A nanobody against the protein component of bacterial ribonuclease P

A phenylalanine in an exposed loop is the most distinctive feature of this site: several of the nanobody's greasy side chains gather around it, and two polar framework residues reach it as well. It belongs to the ribonuclease P protein component from a Flavobacteriales bacterium, the protein partner of the RNA that trims precursor tRNAs. The structures here are predicted, and the verdicts on binding are computed from those models, not measured.

Target, numbered sequentially along the chain: MSKHTFGKSHRLKSKKQIEWLFVEGNSFIEFPLRVVWLCTEATESSVQIAFSISKKSLPKAVHRNHVKRLLRDSYRRQNQALKSMVHEKGKQLQMMFIFLDKQLWKYHDLDNKISVTLKRLQEEL

Starting nanobody, numbered the same way: QVKLEESGGGLVQAGRSLRLSCAASEHFSSFYFMGWFRQAPGKERESVAVINIVKDRISYADSVKGRFTISRDNAKKTLYLQMNSLKPEDTAVYYCAALSKSDPAKLSWGQGTQVTVSS

A model of the two together, with the target as the first chain:
């Protein structure tokens, strides 16, 4: 399946995009994740993502960075079907995965939750 | 602070039904989400049924679709979970939780109510 994204980064980078996502986006919870997402028409298809962990959830930065790394790695391993669907539909997908738990999770359990979350996103598109 | 109090748990035979209730201290209009979650021994907590209050949209875990129904009474500030055709696999502590608009970075949790389904 083609991954062509006409020069655009896969990461959600702009503060304006993030703020707009929270205002205009759709949302669901697949605990421990809240997913906020917006799918729009675009001249070139893209999938952009950000990961967020609140200080209220995990006060220590080392724990937040650890969880963020695990989520990012799991997403990168499993995102091909979602990217292909977005490309086939000629859309732009912007999303944020927000970690809601106060405890660290094992990679295997987070990886399973990412899998379920990505399947659910494909059903929502 | 949002206060949530679950009730209605208990021991029940497989194939039977239970109805859980959750009384909230605030009107539901102050939440982004409200729902039911569960945790079985040795398992991570999982979503069971969640209402997106803003969009008035309900979602269910695949394992409970067609058997469980979430509903609410806004005037009573009470959330319900009707659990039909219960299975031993549904045995867990069930939690009510809400994501408040005033603190949208973490869920507020109830104390939980035990549901035990015997074969």

The phenylalanine is Phe31 of the target. In the starting model, the binder's Phe37, Leu107 and Trp109 packed against it, Arg45 lay alongside, and the side chain of Ser47 hydrogen-bonded to its backbone. Next to it on the target runs a strand from Asn26 to Glu30, which the first antigen-binding loop (CDR1) met through the binder's Phe33. The third loop (CDR3) reached across to target Arg34, Lys56, Ser57 and Leu100, with Lys102 close by. That last stretch is rich in positive charge. At the edge, the binder's Arg57 formed a salt bridge with target Glu124. Each round below tested one swap against the reference, meaning the best design up to that point.

The first round tried Phe33Asn in CDR1. The complex between the target and the Phe33Asn variant was predicted to bind far less tightly than the reference, which stayed as it was. Phe33 had packed on target residues Ser27, Phe28, Ile29 and Arg34. With asparagine the model gave no placement reliable enough to read new contacts from. A likely reason is that a small polar side chain cannot replace the broad aromatic surface that covered Phe28 and Ile29.

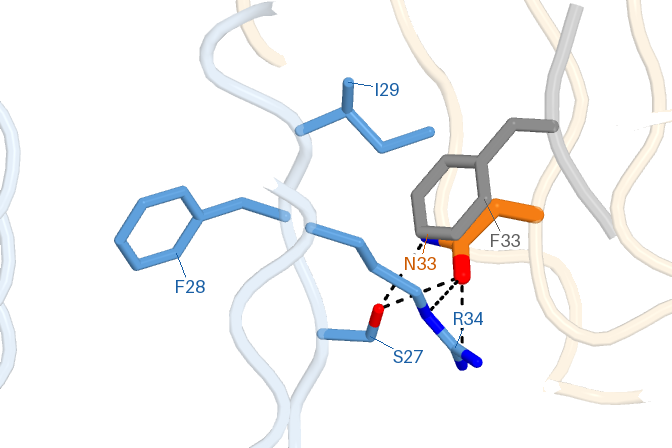
Close-up of Phe33Asn, with target residues Ser27, Phe28, Ile29 and Arg34; the old side chain is gray, the new one orange and the target's residues blue. In every panel, a dashed line is a polar contact in that particular model; the description keeps to bonds found in a majority of the models.

The next round moved to CDR3 with Leu107Lys. In silico, the variant's affinity declined sharply relative to the reference, and the swap was dropped. Leu107 had been wedged against target Phe31 and Leu100, two greasy neighbors. The lysine variant could not be docked with any confidence, so its own contacts are unknown. Placing a charged amine where leucine had met only hydrophobic side chains probably carries a heavy cost.

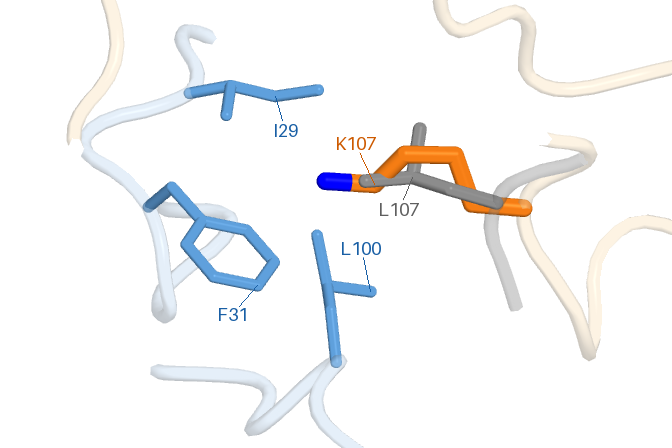
Close-up of Leu107Lys, laid onto the earlier design's pose, with target residues Ile29, Phe31 and Leu100.

Then came Ala105Tyr, also in CDR3. With this swap, the binder was predicted to bind the target more readily, and the variant became the new reference. Ala105 had offered only a backbone hydrogen bond to target Ser57. Tyr105 instead packed on target Phe22, Ser52 and Ile98. Its neighbor Pro104 came along, packing on Phe22 and making a backbone hydrogen bond to Arg34, and Lys106 now packed on Lys56. Some contacts were given up elsewhere, including that of the binder's Phe37 with Ile29. The gain plausibly comes from a large aromatic side chain covering hydrophobic surface that alanine was too small to reach.

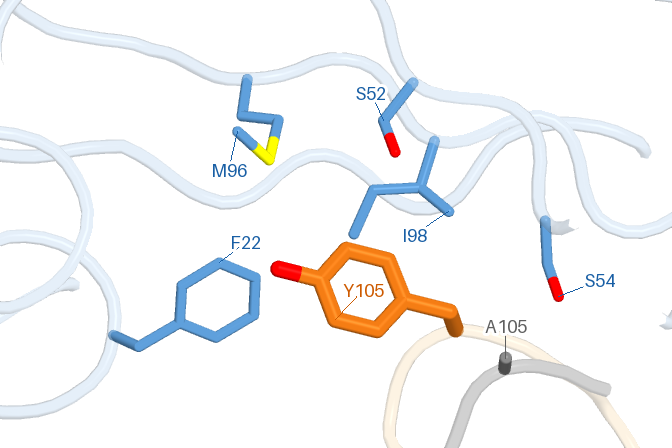
Close-up of Ala105Tyr, with target residues Phe22, Ser52, Ser54, Met96 and Ile98.

Leu107 was revisited with Leu107Thr. The verdict on this variant was strongly destabilizing for predicted binding, and the reference did not change. The leucine still sat on target Phe31 and Leu100, and once more the model offered no trustworthy placement for the replacement. Threonine carries no charge, so charge alone cannot explain the trouble at this position. Threonine is smaller and more polar than leucine, and the shared problem with lysine may be the loss of a purely greasy side chain.

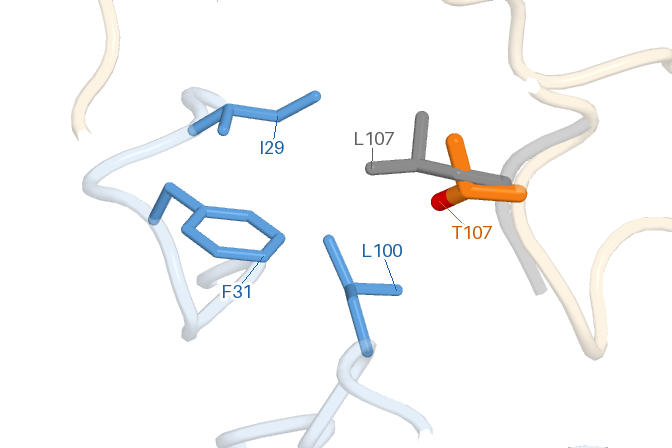
Close-up of Leu107Thr, laid onto the earlier design's pose, with target residues Ile29, Phe31 and Leu100.

The following round put an acid at the newly changed position: Tyr105Asp. With aspartate there, the complex was expected to be less stable than the reference, and tyrosine was kept. Asp105 packed on target Ser54 and recovered the backbone hydrogen bond to Ser57, but the packing on Phe22, Ser52 and Ile98 was gone. Pro104 also lost both its packing on Phe22 and its hydrogen bond to Arg34. A short charged side chain presumably suits this hydrophobic patch poorly, and the recovered hydrogen bond did not make up for it.

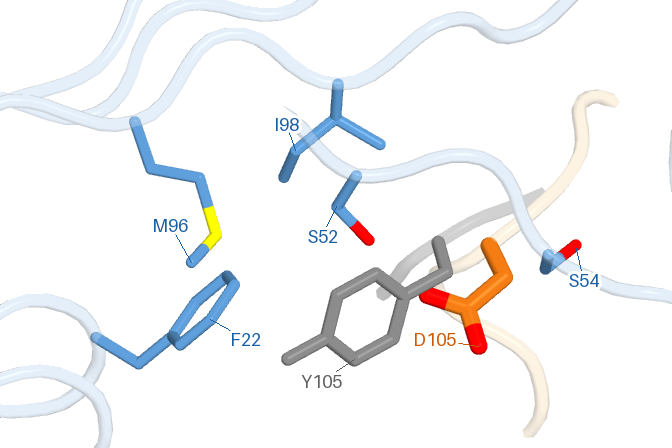
Close-up of Tyr105Asp, with target residues Phe22, Ser52, Ser54, Met96 and Ile98.

Attention turned to CDR1 with Tyr32Arg. The complex with this variant was predicted to bind far less tightly than the reference, so the swap was not carried forward. Tyr32 had made only slight contact with target Phe22 and Arg34, so little packing was at stake. The arginine variant had no dependable pose. One plausible cause is repulsion, since the new positive charge would start out near target Arg34.

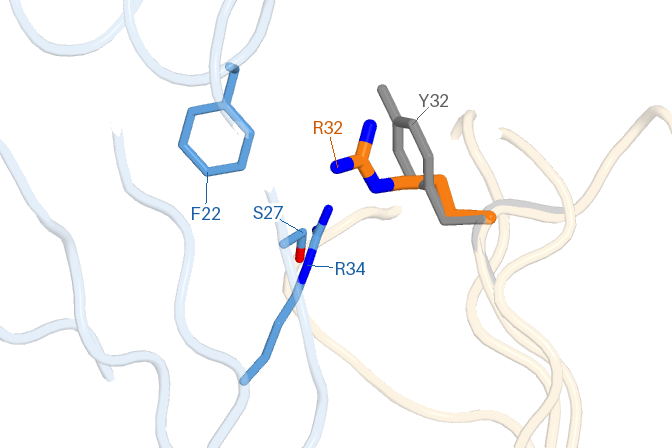
Close-up of Tyr32Arg, laid onto the earlier design's pose, with target residues Phe22, Ser27 and Arg34.

Tyr105Leu came next, testing a greasy side chain without a ring. Its computed affinity declined relative to the reference, and Tyr105 stayed. Leu105 still packed on target Ile98 but no longer on Phe22 or Ser52, and Pro104 again came away from Phe22. Hydrophobic character alone therefore seems not to be enough; the smaller leucine probably covers too little of the patch.

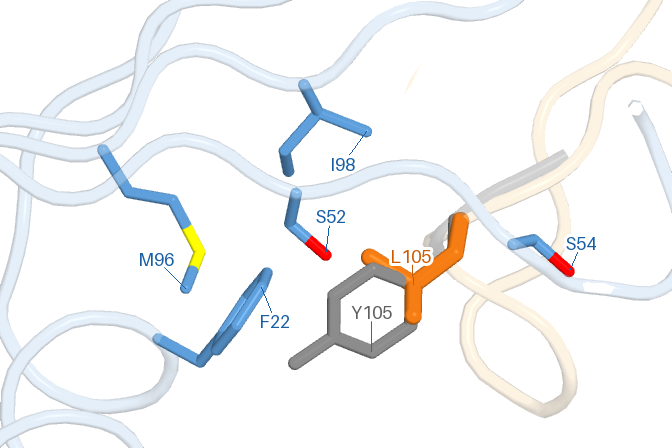
Close-up of Tyr105Leu, with target residues Phe22, Ser52, Ser54, Met96 and Ile98.

The same position then received Tyr105Glu. The binder was now predicted to bind the target less readily, and the reference held. Glu105 only grazed target Phe22, Ser54 and Leu100, and Pro104 once more lost its packing on Phe22. Glutamate is longer than aspartate, but it too is charged and lacks a ring, which likely explains the weak hold on a largely greasy surface.

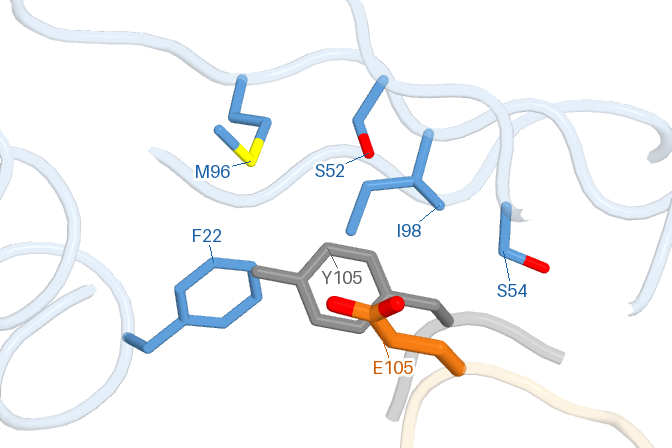
Close-up of Tyr105Glu, with target residues Phe22, Ser52, Ser54, Met96 and Ile98.

Back in CDR1, the swap was Phe33Arg. The verdict was heavily destabilizing for predicted binding, and Phe33 remained. As before, the phenylalanine had packed on target Ser27, Phe28, Ile29 and Arg34, and the variant settled into no convincing pose. Arginine gives up the aromatic ring, as asparagine did, and also brings a positive charge toward target Arg34; either could contribute.

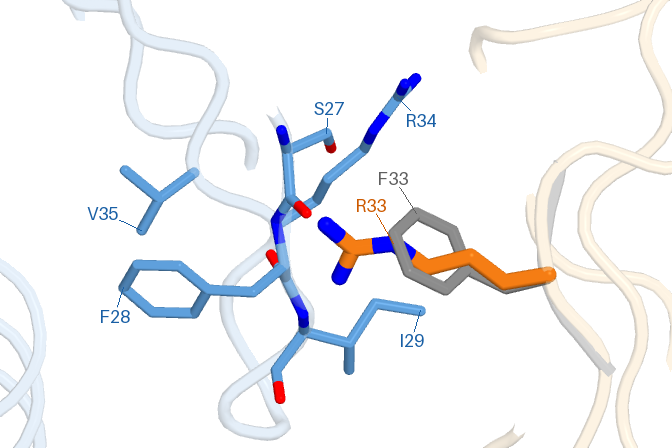
Close-up of Phe33Arg, laid onto the earlier design's pose, with target residues Ser27, Phe28, Ile29, Arg34 and Val35.

Phe33His followed at the same position. With histidine in place, the complex was expected to be more stable than the reference, and this variant took over that role. His33 kept the packing on target Ser27, Phe28 and Ile29 and added a hydrogen bond to Ser27, though it gave up Arg34. The binder's Phe37 regained its contact with Ile29, while Pro104 lost Phe22. Histidine likely works because it is both aromatic and polar, so it can cover the greasy strand residues and still bond to the serine.

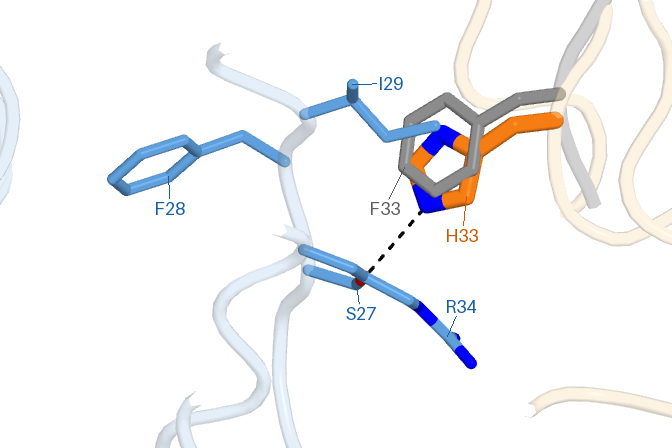
Close-up of Phe33His, with target residues Ser27, Phe28, Ile29 and Arg34.

The next swap, Lys106Tyr, fell in CDR3 beside Tyr105. The complex between the target and this variant was predicted to bind more tightly than the reference, and it was carried forward. Lys106 had packed on target Lys56 while sitting close to Lys102, a pairing of like charges. Tyr106 packed on Lys56, Ser57 and Lys102 and hydrogen-bonded to Lys102. Pro104 returned to Phe22, and Tyr105 extended its packing to Met96. Removing a positive charge from a lysine-rich area is the simplest explanation, with the tyrosine's added contacts probably helping.

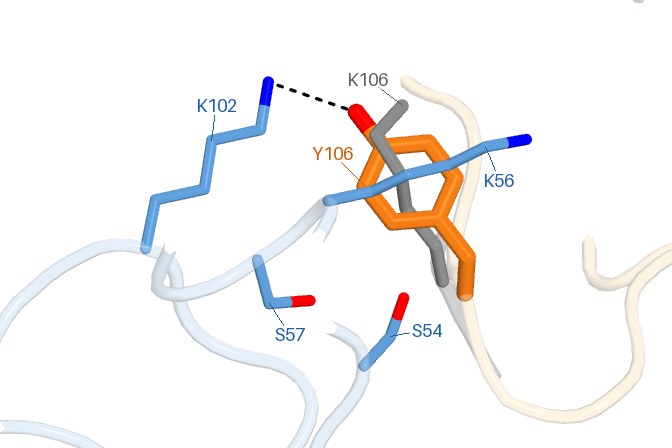
Close-up of Lys106Tyr, with target residues Ser54, Lys56, Ser57 and Lys102.

Tyr32Ala then cut a CDR1 side chain back to almost nothing. In silico, its affinity was about on par with the reference, so the reference was left alone. In this background Tyr32 packed on target Arg34, and Ala32 hardly reached it. The contact with Arg34 therefore appears to contribute little to predicted binding.

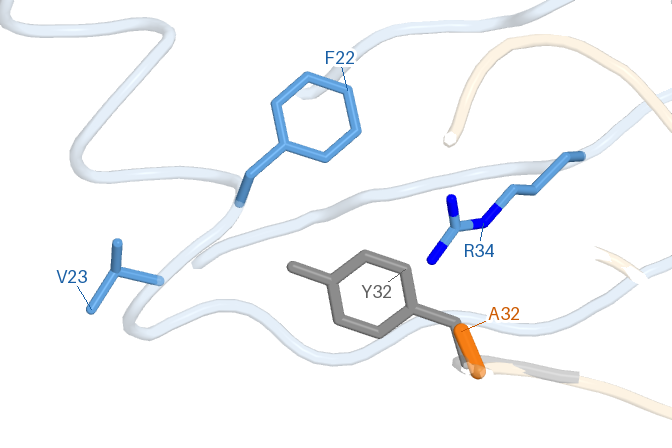
Close-up of Tyr32Ala, with target residues Phe22, Val23 and Arg34.

Tyr32Pro was tried at the same spot. The binder was predicted to bind the target less readily, and the swap was set aside. Pro32 met Arg34 about as weakly as alanine had, so the lost side chain is not the obvious culprit. The changes lay nearby: His33 lost its packing on target Ser27 and Arg34, and Phe37 lost Ile29, although Lys55 gained a hydrogen bond to Asn26. Proline restricts the backbone, and that may have disturbed the loop that positions His33.

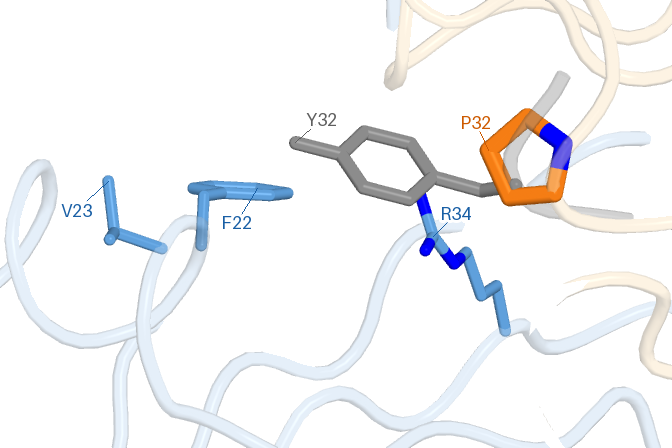
Close-up of Tyr32Pro, with target residues Phe22, Val23 and Arg34.

His33Asp put a negative charge near target Arg34. The verdict was strongly destabilizing for predicted binding, and His33 was retained. Asp33 kept a hydrogen bond to Ser27 and formed a salt bridge with Arg34, yet its packing shrank to Ile29 alone. Farther away, Leu107 lost Phe31, Pro104 lost its hydrogen bond to Arg34, and the binder's Glu44 came close to target Asp101, an unfavorable pairing of like charges. The salt bridge evidently did not compensate, probably because aspartate has no ring to cover Phe28 and Ile29.

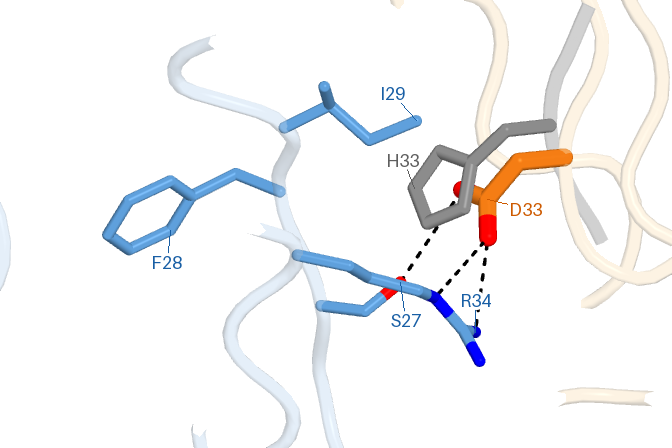
Close-up of His33Asp, with target residues Ser27, Phe28, Ile29 and Arg34.

Tyr32Ile tested a branched greasy side chain in CDR1. The complex was expected to be about as stable as the reference, which was kept. Ile32 still packed on target Arg34, while His33 lost its own packing there and Glu44 again drew near Asp101. With isoleucine and alanine both close to tyrosine, the position seems tolerant of uncharged side chains that leave the loop undisturbed.

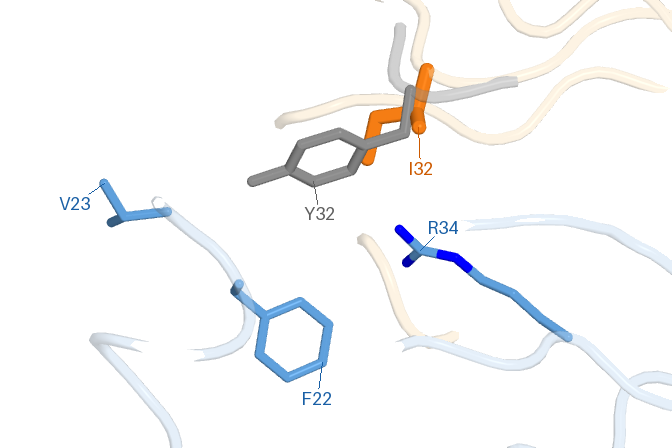
Close-up of Tyr32Ile, with target residues Phe22, Val23 and Arg34.

The best design overall is the starting nanobody with Phe33His, Ala105Tyr and Lys106Tyr, predicted to bind far better than the start, with a confidently modeled interface.

Final nanobody: QVKLEESGGGLVQAGRSLRLSCAASEHFSSFYHMGWFRQAPGKERESVAVINIVKDRISYADSVKGRFTISRDNAKKTLYLQMNSLKPEDTAVYYCAALSKSDPYYLSWGQGTQVTVSS

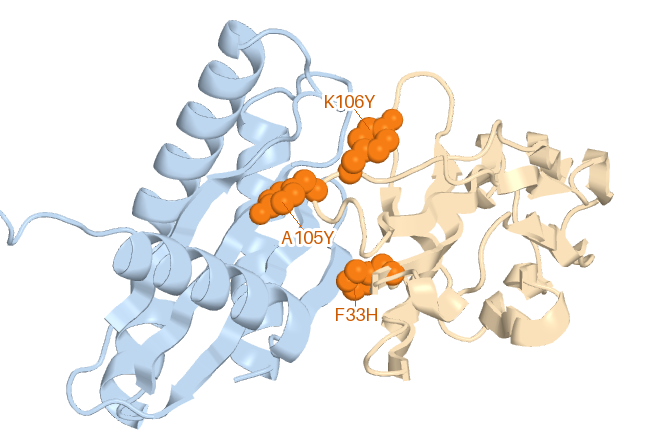
The whole final complex, with the target pale blue, the binder pale orange, and the side chains that differ from the start shown as orange spheres.

For this target, the predictions favor a binder that covers the greasy surface first and then adds polar contacts at its margins. Position 33 wants an aromatic side chain facing Ser27, Phe28 and Ile29, and histidine looks better than phenylalanine; asparagine, arginine and aspartate all fared far worse. Position 105 wants tyrosine over Phe22, Ser52, Met96 and Ile98, since alanine, leucine, aspartate and glutamate all ranked below it. Position 107 should stay leucine against Phe31 and Leu100, as neither lysine nor threonine was tolerated. At position 106, tyrosine beat lysine beside Lys56 and Lys102; no other side chain was tried there, so the lesson is to avoid positive charge near those lysines, not that only tyrosine will do. Position 32 carries little of the predicted binding, but proline and especially arginine are best avoided, with the caveat that arginine was tested in an earlier background. The framework contacts with Phe31, the salt bridge from the binder's Asp103 to Lys56 and the one from its Arg57 to Glu124 persist in the final model. None of those residues was varied, so keeping them is a sensible precaution, not a tested rule.